The target was a dirigent protein from the Cucurbitaceae, with the sequence: MATNFTTKLSLALILTTAAISVTTAGKSKQTNLILYLQDFANGPNPTFIPVAGVAGKPWNFTQFGTIFVTDNPITAGPDRNSTALGRAQGIYVVAAADGRNLAVILTLALAEGSSIEIQGTSRQFEGERELGVVSGTGKFRFVRGFAVGKNVVTDIANGYTVIQFNVTLKHY

The starting design was a 79-residue minibinder: MDKDVMQKALKYLTEDDIKALKEYAKKHAGTGESLEEAKDGSGKKAYKILERALKKRGVDASDENVEDLYNFLMMFMRF

This is the structural model for those sequences.
């Protein structure tokens, strides 16, 4: 019994199958989405809240160790009454000791049933921040890409922010 | 200090005030220094802005109240 031959044949078949799958999967698409996150950090029904932090320290955006949970409506336009497209759900963590960056994990749970998973660093003093698209489900299976976020409405006194995400996707 | 009082005090901030507070927050991220500790130096302008907002709201502008207002603002300030 030639176990080395069988092993080499099996490896060659696996590599060949992988190559055929890539070839037969068809051309990838590029999709561009402009999405708006309606962020309510204050008011009667906040959608962005601090849930943990360092004891004795304020739980805010520049304090290392603060953890926020979010469940923001996604809308097609900046107006809060714009067409609802889904929800942006996840966590923000002030994981930088200097308080300048947040680690971000977001699911864009789209109303049509697909999802886009966003992860990366939100650099909070740069005007814009770029996050990676690391995964997706449904029509976005195998997705990769990036999302550029910027605040397009800021009402600090009421804790209301509209965040525009310009999302560039590569998927099949 | 009560959340409603702080929220109403924040409404006295002008666009220039918010710009100055953002500059202070950016400069002092990660230093560990409170606004009270910086009030006679690098935080002087930020401290006076919040002190004025408290006074306009009709609230005692003690060091504790100024610090509370700053920390409350920082929960919402997005950059």
């Amino acid at each position: 019994m030639a176990t080395n031959f069988t092993t080499k044949l099996s490896l060659a078949l696996i590599l060949t199958t992988a190559a055929i799958s890539v070839t037969t999967a068809g051309k990838s698409k590029q999709t561009n989405l402009i999405l708006y996150l309606q962020d309510f950090a204050n008011g009667p029904n906040p959608t962005f809240i601090p849930v943990a932090g360092v004891a004795g320290k304020p739980w805010n955006f520049t304090q290392f160790g603060t953890i926020f949970v979010t469940d923001n409506p996604i809308t097609a336009g900046p107006d809060r009454n714009s067409t609802a497209l889904g929800r942006a759900q996840g966590i923000y963590v002030v994981a930088a000791a200097d308080g300048r960056n947040l680690a971000v994990i977001l699911t864009l749970a789209l109303a049509e049933g697909s999802s886009i998973e966003i992860q990366g660093t939100s650099r909070q003093f740069e005007g814009e921040r770029e996050l990676g698209v690391v995964s997706g489900t449904g029509k976005f299976r195998f997705v990769r890409g990036f999302a550029v976020g910027k605040n397009v409405v800021t009402d600090i006194a009421n804790g209301y922010t509209v965040i525009q995400f310009n999302v560039t996707l590569k998927h099949y | 200090m009560d959340k409603d009082v702080m929220q109403k005090a924040l409404k006295y901030l002008t666009e220039d005030d918010i710009k100055a507070l953002k500059e202070y927050a950016k400069k002092h991220a990660g230093t560990g220094e409170s606004l009270e500790e910086a009030k006679d130096g690098s935080g002087k302008k930020a401290y006076k802005i919040l002190e004025r907002a408290l006074k306009k709201r009709g609230v005692d502008a003690s060091d504790e109240n100024v610090e509370d207002l700053y920390n409350f603002l920082m929960m919402f300030m997005r950059f």

The site on the target combined strand residues, including Asp39, Phe48 and Thr161, with a helical stretch from Ile156 to Asn158 and several loops. These loops supplied Ala41 and Asn42, Pro58 to Thr62, Ala97 to Arg100, and Gln124 and Phe125. All structures and binding changes described here were computational predictions, not observations. Each candidate carried a single swap and was compared with the incumbent, the best design up to that point.

Given Arg78→Gln, the binder was expected to bind about as well as before. Arg78, in the binder's C-terminal loop, had formed a salt bridge with target Asp39 and lain against Phe48, Phe61 and Thr161. Glutamine hydrogen-bonded to Asp39, kept the Phe61 contact and added a backbone hydrogen bond to Asn151. These neutral interactions apparently made up for the charge pair, but the starting design remained the incumbent.

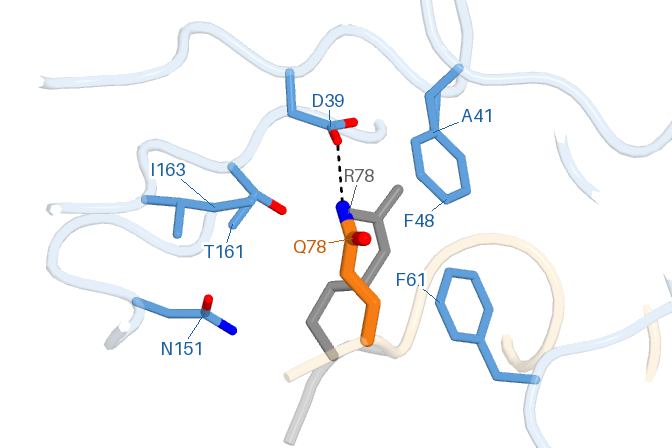
Arg78→Gln near target Asp39, Phe48, Phe61 and Asn151, with the old side chain in gray, the new one in orange and target residues in blue. The close-ups each come from a single predicted structure, whose polar contacts are dashed; the text counts only contacts that most of the models share.

With Met77→His engineered into the same loop, the target was predicted to find an essentially unchanged partner. Methionine had rested on target Ile156, whereas the more polar histidine only grazed Phe61. New contacts elsewhere, including a hydrogen bond from binder Asn71 to target Asn60, may have offset that loss. The swap was not kept.

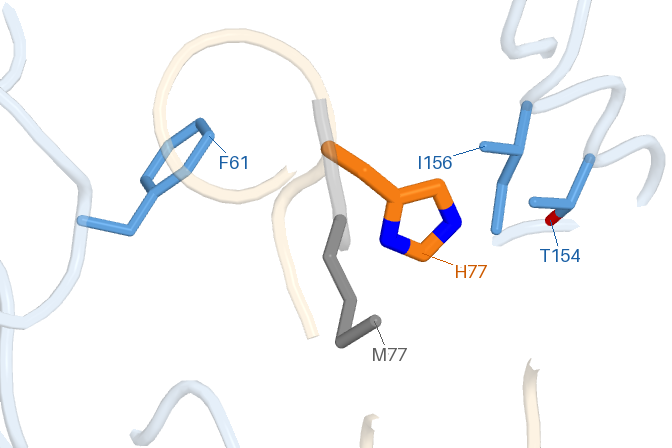
Met77→His with target Phe61, Thr154 and Ile156.

Per the model, Arg78→Met probably made little difference to affinity. Methionine gave up the salt bridge to target Asp39 but lay against Phe48, Phe61 and Ile163, while its backbone bonded to Asn151. Together with the glutamine result, this suggested that the charge was dispensable when a long side chain could still reach target Phe61. Arginine stayed in place.

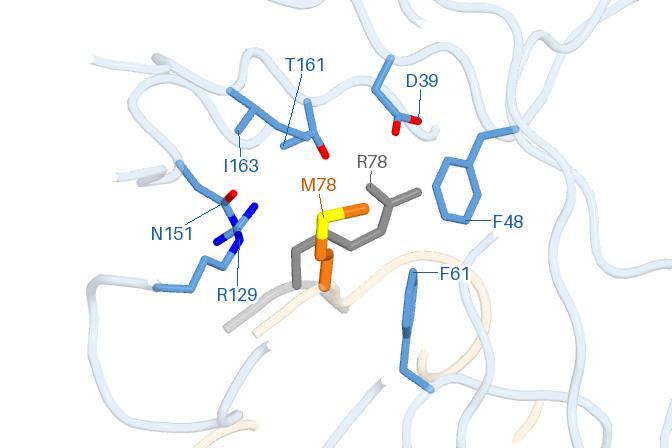
Arg78→Met with target Asp39, Phe48, Phe61, Asn151 and Ile163.

The sequence containing Met74→Leu, in the binder's fifth helix, bound with much the same computed tightness. Leucine leaned on target Asn60 as methionine had, and the binder's neighbouring Met75 also came to touch that residue. Exchanging one sizeable nonpolar side chain for another seemed to matter little beside this polar loop, and the incumbent stood.

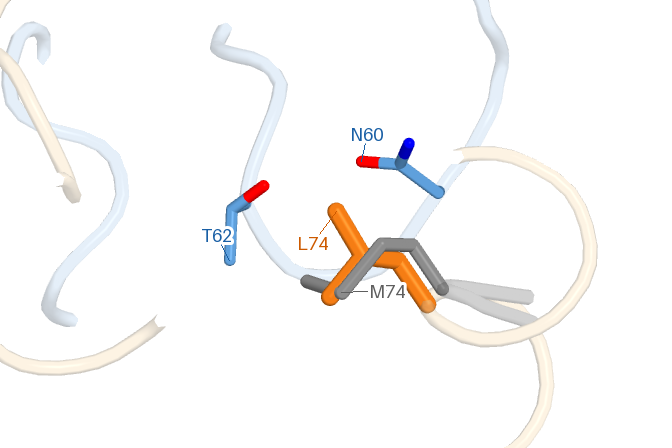
Met74→Leu beside target Asn60 and Thr62.

The Met74→Gln change was neutral for predicted binding. Glutamine preserved methionine's contact with target Asn60, and its amide added a hydrogen bond to Thr62. Such a bond can bring little net benefit when both partners must first give up bonds to water, which may explain why the incumbent was not displaced.

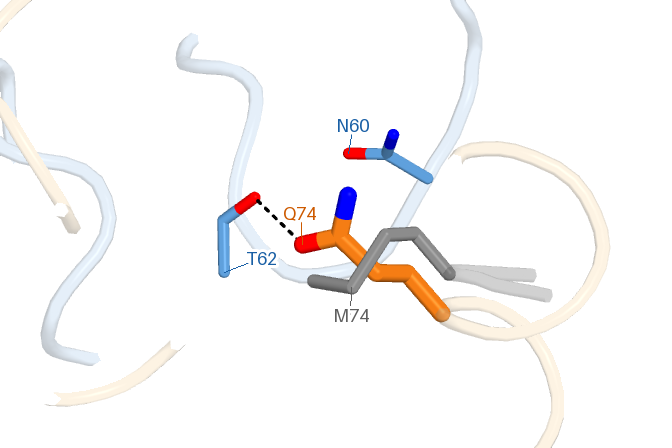
Met74→Gln beside target Asn60 and Thr62.

With Met74→Asn, modelled binding again stayed roughly where it was. The shorter amide likewise sat against target Asn60 and bonded to Thr62, which methionine had not done. Polarity alone therefore appeared to offer no advantage here, and the starting design was retained.

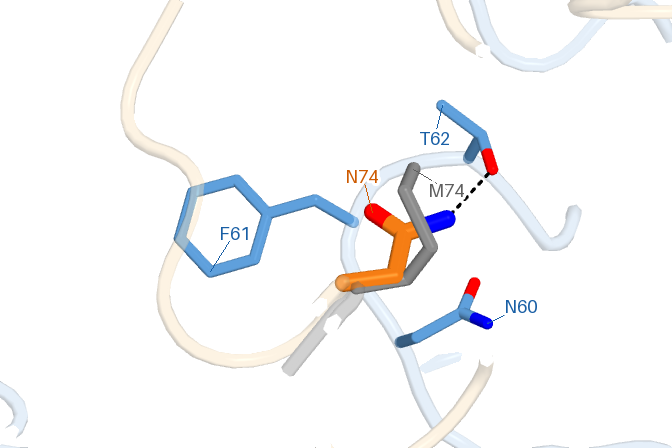
Met74→Asn with target Asn60, Phe61 and Thr62.

Given Met74→Ala, the binder was expected to bind the target better. A methyl group sufficed to maintain the contact with target Asn60. Farther away, binder Lys11 gained a hydrogen bond to target Asn158 and binder Lys22 reached target Ile156, although binder Ala29 left target Arg100. Alanine favours helices, and its small size may have let the binder settle more comfortably against the loop. This candidate became the incumbent.

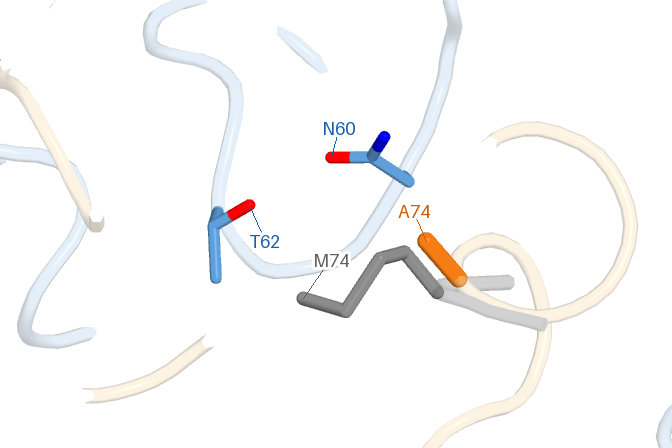
Met74→Ala beside target Asn60 and Thr62.

With Phe79→Leu engineered into its C-terminus, the binder became a looser partner in the prediction. Leucine touched target Gln124 and Phe125, just as phenylalanine had, while binder Arg78 lost its contact with target Thr161. A branched aliphatic group presumably covered this patch less well than a broad ring, which can also interact favourably with another aromatic. Phe79 was kept.

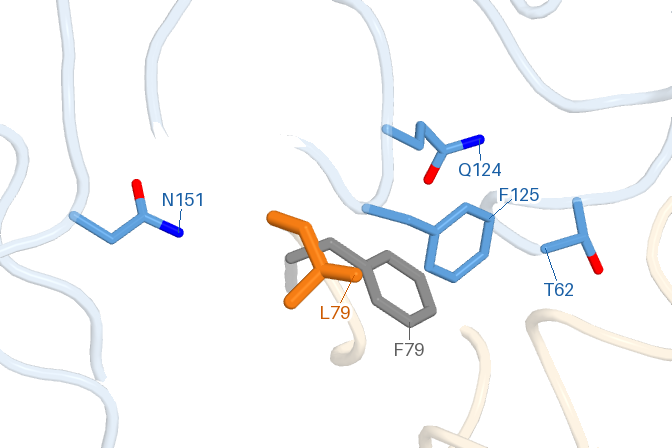
Phe79→Leu with target Thr62, Gln124, Phe125 and Asn151.

Per the model, Phe79→Glu probably lowered affinity sharply. Glutamate abandoned target Gln124 and Phe125 for a hydrogen bond to Ser122 and a salt bridge with Arg129. The binder also lost the contacts made by its Lys11 and Lys22 with Asn158 and Ile156, and by its Ala29 with Phe125. The new polar interactions seemed a poor exchange for nonpolar packing, and the swap was discarded.

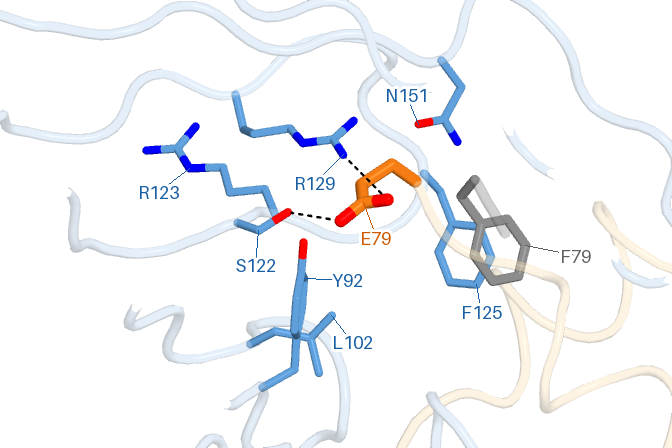
Phe79→Glu with target residues including Ser122, Phe125 and Arg129.

The sequence containing Phe76→Tyr, in the fifth helix, was computed to bind more loosely. In the incumbent, Phe76 lay against target Ala41, Asn42, Ile156 and Gly159. Tyrosine added a hydrogen bond to Asn42 but lost Ile156, as did binder Lys22. The hydroxyl may have made the ring too long or too polar for this space, and the candidate was set aside.

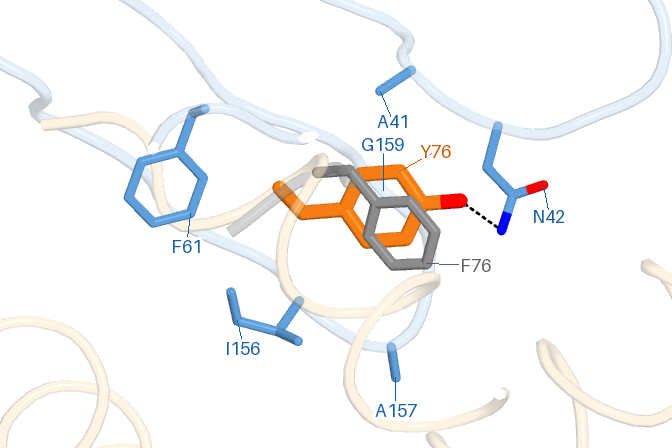
Phe76→Tyr with target residues including Ala41, Asn42, Ile156 and Gly159.

The Ala29→His change, in the loop after the binder's second helix, hurt predicted binding severely. Alanine had touched target Thr62 and Phe125. Histidine kept both, reached Gly99 and Arg100, and hydrogen-bonded to the Arg100 backbone. However, the binder's Lys11–Asn158 and Lys22–Ile156 contacts with the target disappeared, suggesting that room for the ring came at the cost of fit elsewhere. Alanine was retained.

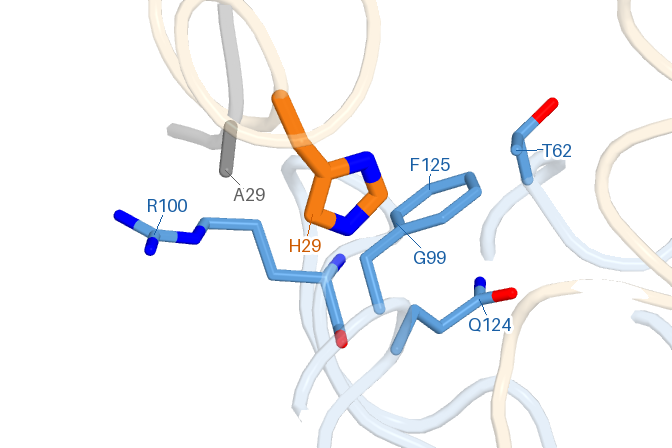
Ala29→His with target Thr62, Gly99, Arg100 and Phe125, the old binder laid onto the new pose.

With Ala74→Phe, modelled binding went down. Phenylalanine still met target Asn60, and its backbone bonded to that of Phe61. Other contacts shifted: binder Lys11 traded its bond to target Asn158 for packing on Ala157, while binder Lys22 and Ala29 left target Ile156 and Thr62, respectively. The result supported a preference for a small side chain, and Ala74 stayed.

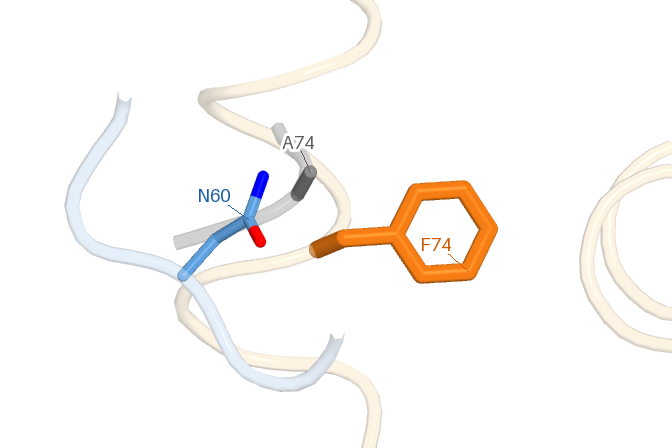
Ala74→Phe beside target Asn60.

Given Phe79→Thr, the binder was expected to bind far worse. Threonine remained in touch with target Gln124 and Phe125 and added a hydrogen bond to the Phe125 backbone, but it offered much less nonpolar surface. Both polar replacements had now fared worse than leucine, which itself fell short of phenylalanine, so the position appeared to need a large hydrophobic group. The incumbent was unchanged.

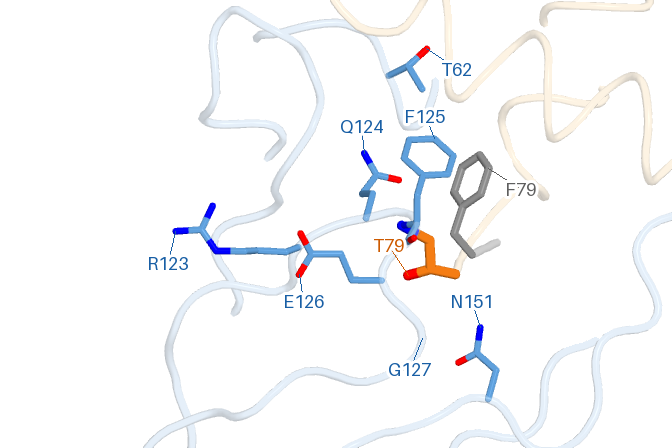
Phe79→Thr with target residues including Gln124, Phe125 and Glu126.

With Ala74→Pro engineered into the binder, the target was predicted to find a looser partner. Proline touched target Phe61 instead of Asn60, and binder Leu73 and Lys22 both lost target Ile156. Although compact, proline lacks the amide hydrogen needed for helical hydrogen bonding and may have distorted the fifth helix. Alanine was again kept.

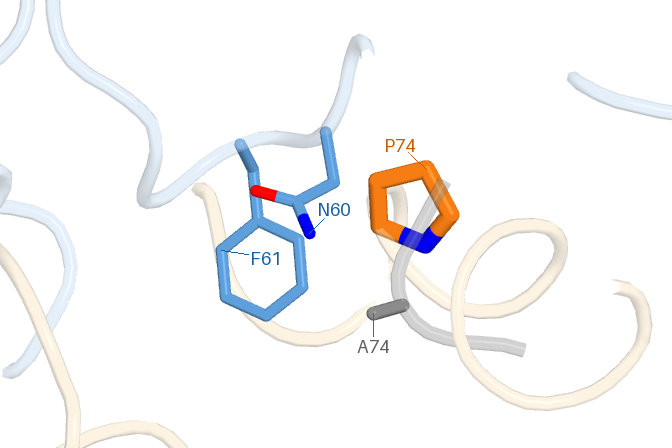
Ala74→Pro beside target Asn60 and Phe61.

Per the model, Met77→Ile probably raised affinity. In the incumbent, Met77 only brushed target Phe61 and Ile156, whereas isoleucine packed against Ile156. A stiffer, branched hydrocarbon plausibly suited this nonpolar neighbour better than flexible methionine or polar histidine. Although the backbone of binder Lys26 lost its hydrogen bond to target Arg100, this candidate became the incumbent, carrying Ala74 and Ile77.

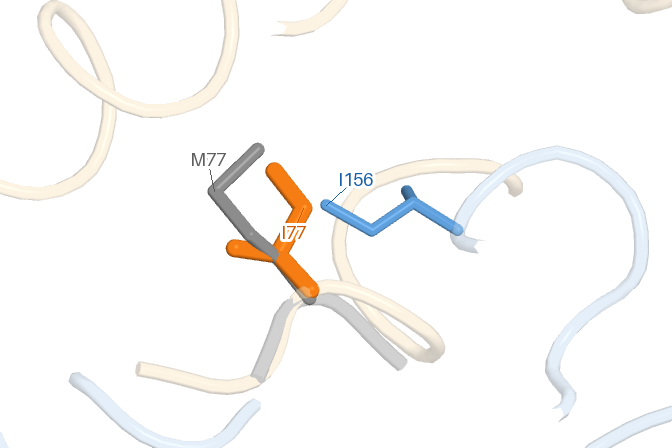
Met77→Ile beside target Ile156.

The sequence containing Gly32→Asp bound with about the same computed tightness. Glycine, in a binder loop, had scarcely reached target Lys57, and aspartate formed a salt bridge with it. Charge pairs at the edge of an interface are often weakened by water, which may explain the lack of benefit. The swap was not carried forward.

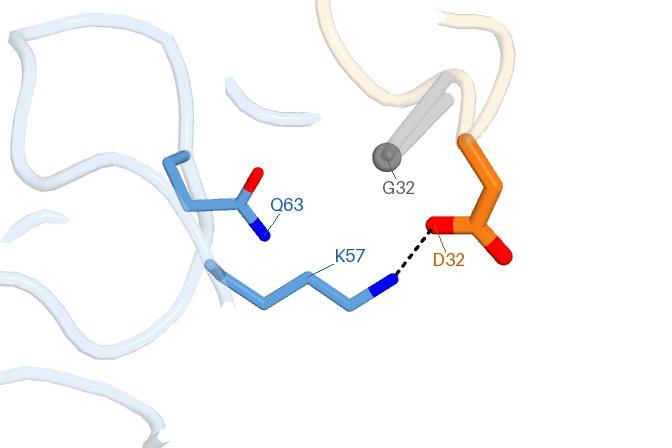
Gly32→Asp with target Lys57 and Gln63.

The Phe76→Ile change helped predicted binding. Of the ring's target partners, Ala41, Asn42, Ile156 and Gly159, isoleucine retained only Ala41, so its own contacts did not explain the gain. Elsewhere, binder Lys11 came to rest on target Ala157, binder Ala25 met target Phe125, and the Lys26 backbone regained its bond to target Arg100. Considering the tyrosine result, a smaller nonpolar residue may have allowed the whole binder to seat better. The swap was kept.

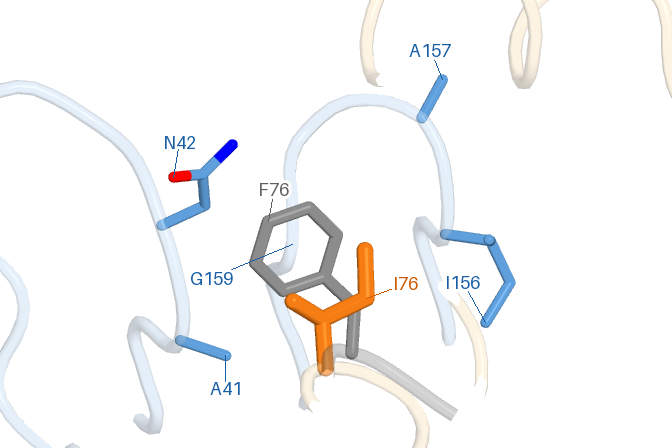
Phe76→Ile with target Ala41, Asn42, Ile156, Ala157 and Gly159.

The best design overall thus combined Met74→Ala, Met77→Ile and Phe76→Ile. It was predicted to bind far better than the starting design, with a confidently modelled interface, and had the sequence: MDKDVMQKALKYLTEDDIKALKEYAKKHAGTGESLEEAKDGSGKKAYKILERALKKRGVDASDENVEDLYNFLAMIIRF

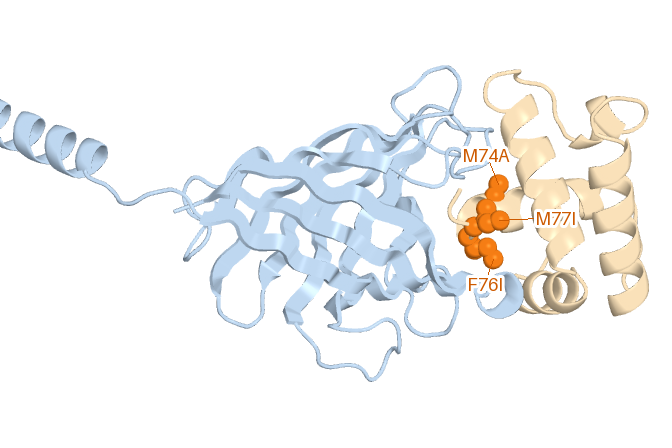
The final complex, with the target in pale blue, the binder in pale orange and side chains that differ from the start as orange spheres.

Taken together, the predictions favoured an interface carried by the binder's fifth helix and C-terminal loop, with side chains of well-matched size. They called for alanine at position 74 against target Asn60, isoleucine at 76 against Ala41 and at 77 against Ile156, and phenylalanine at 79 against Gln124 and Phe125. Position 78 accepted arginine, glutamine or methionine, all long enough to reach target Phe61. Alanine was preferred to histidine at position 29, beside target Thr62 and Arg100. Binder Gln7, Lys11, Ile18, Lys26, Gly30, Asn71 and Met75 supplied further contacts but were never varied, so their preferences remained unknown.

The predictions argued against bulk at positions 29 and 74, proline at 74, aromatic rings at 76, and smaller or polar residues at 79. None of the swaps that gave the new side chain a hydrogen bond or salt bridge improved predicted binding. What the models favoured for this target was compact nonpolar packing around the fifth helix, with an aromatic ring preserved at the C-terminus.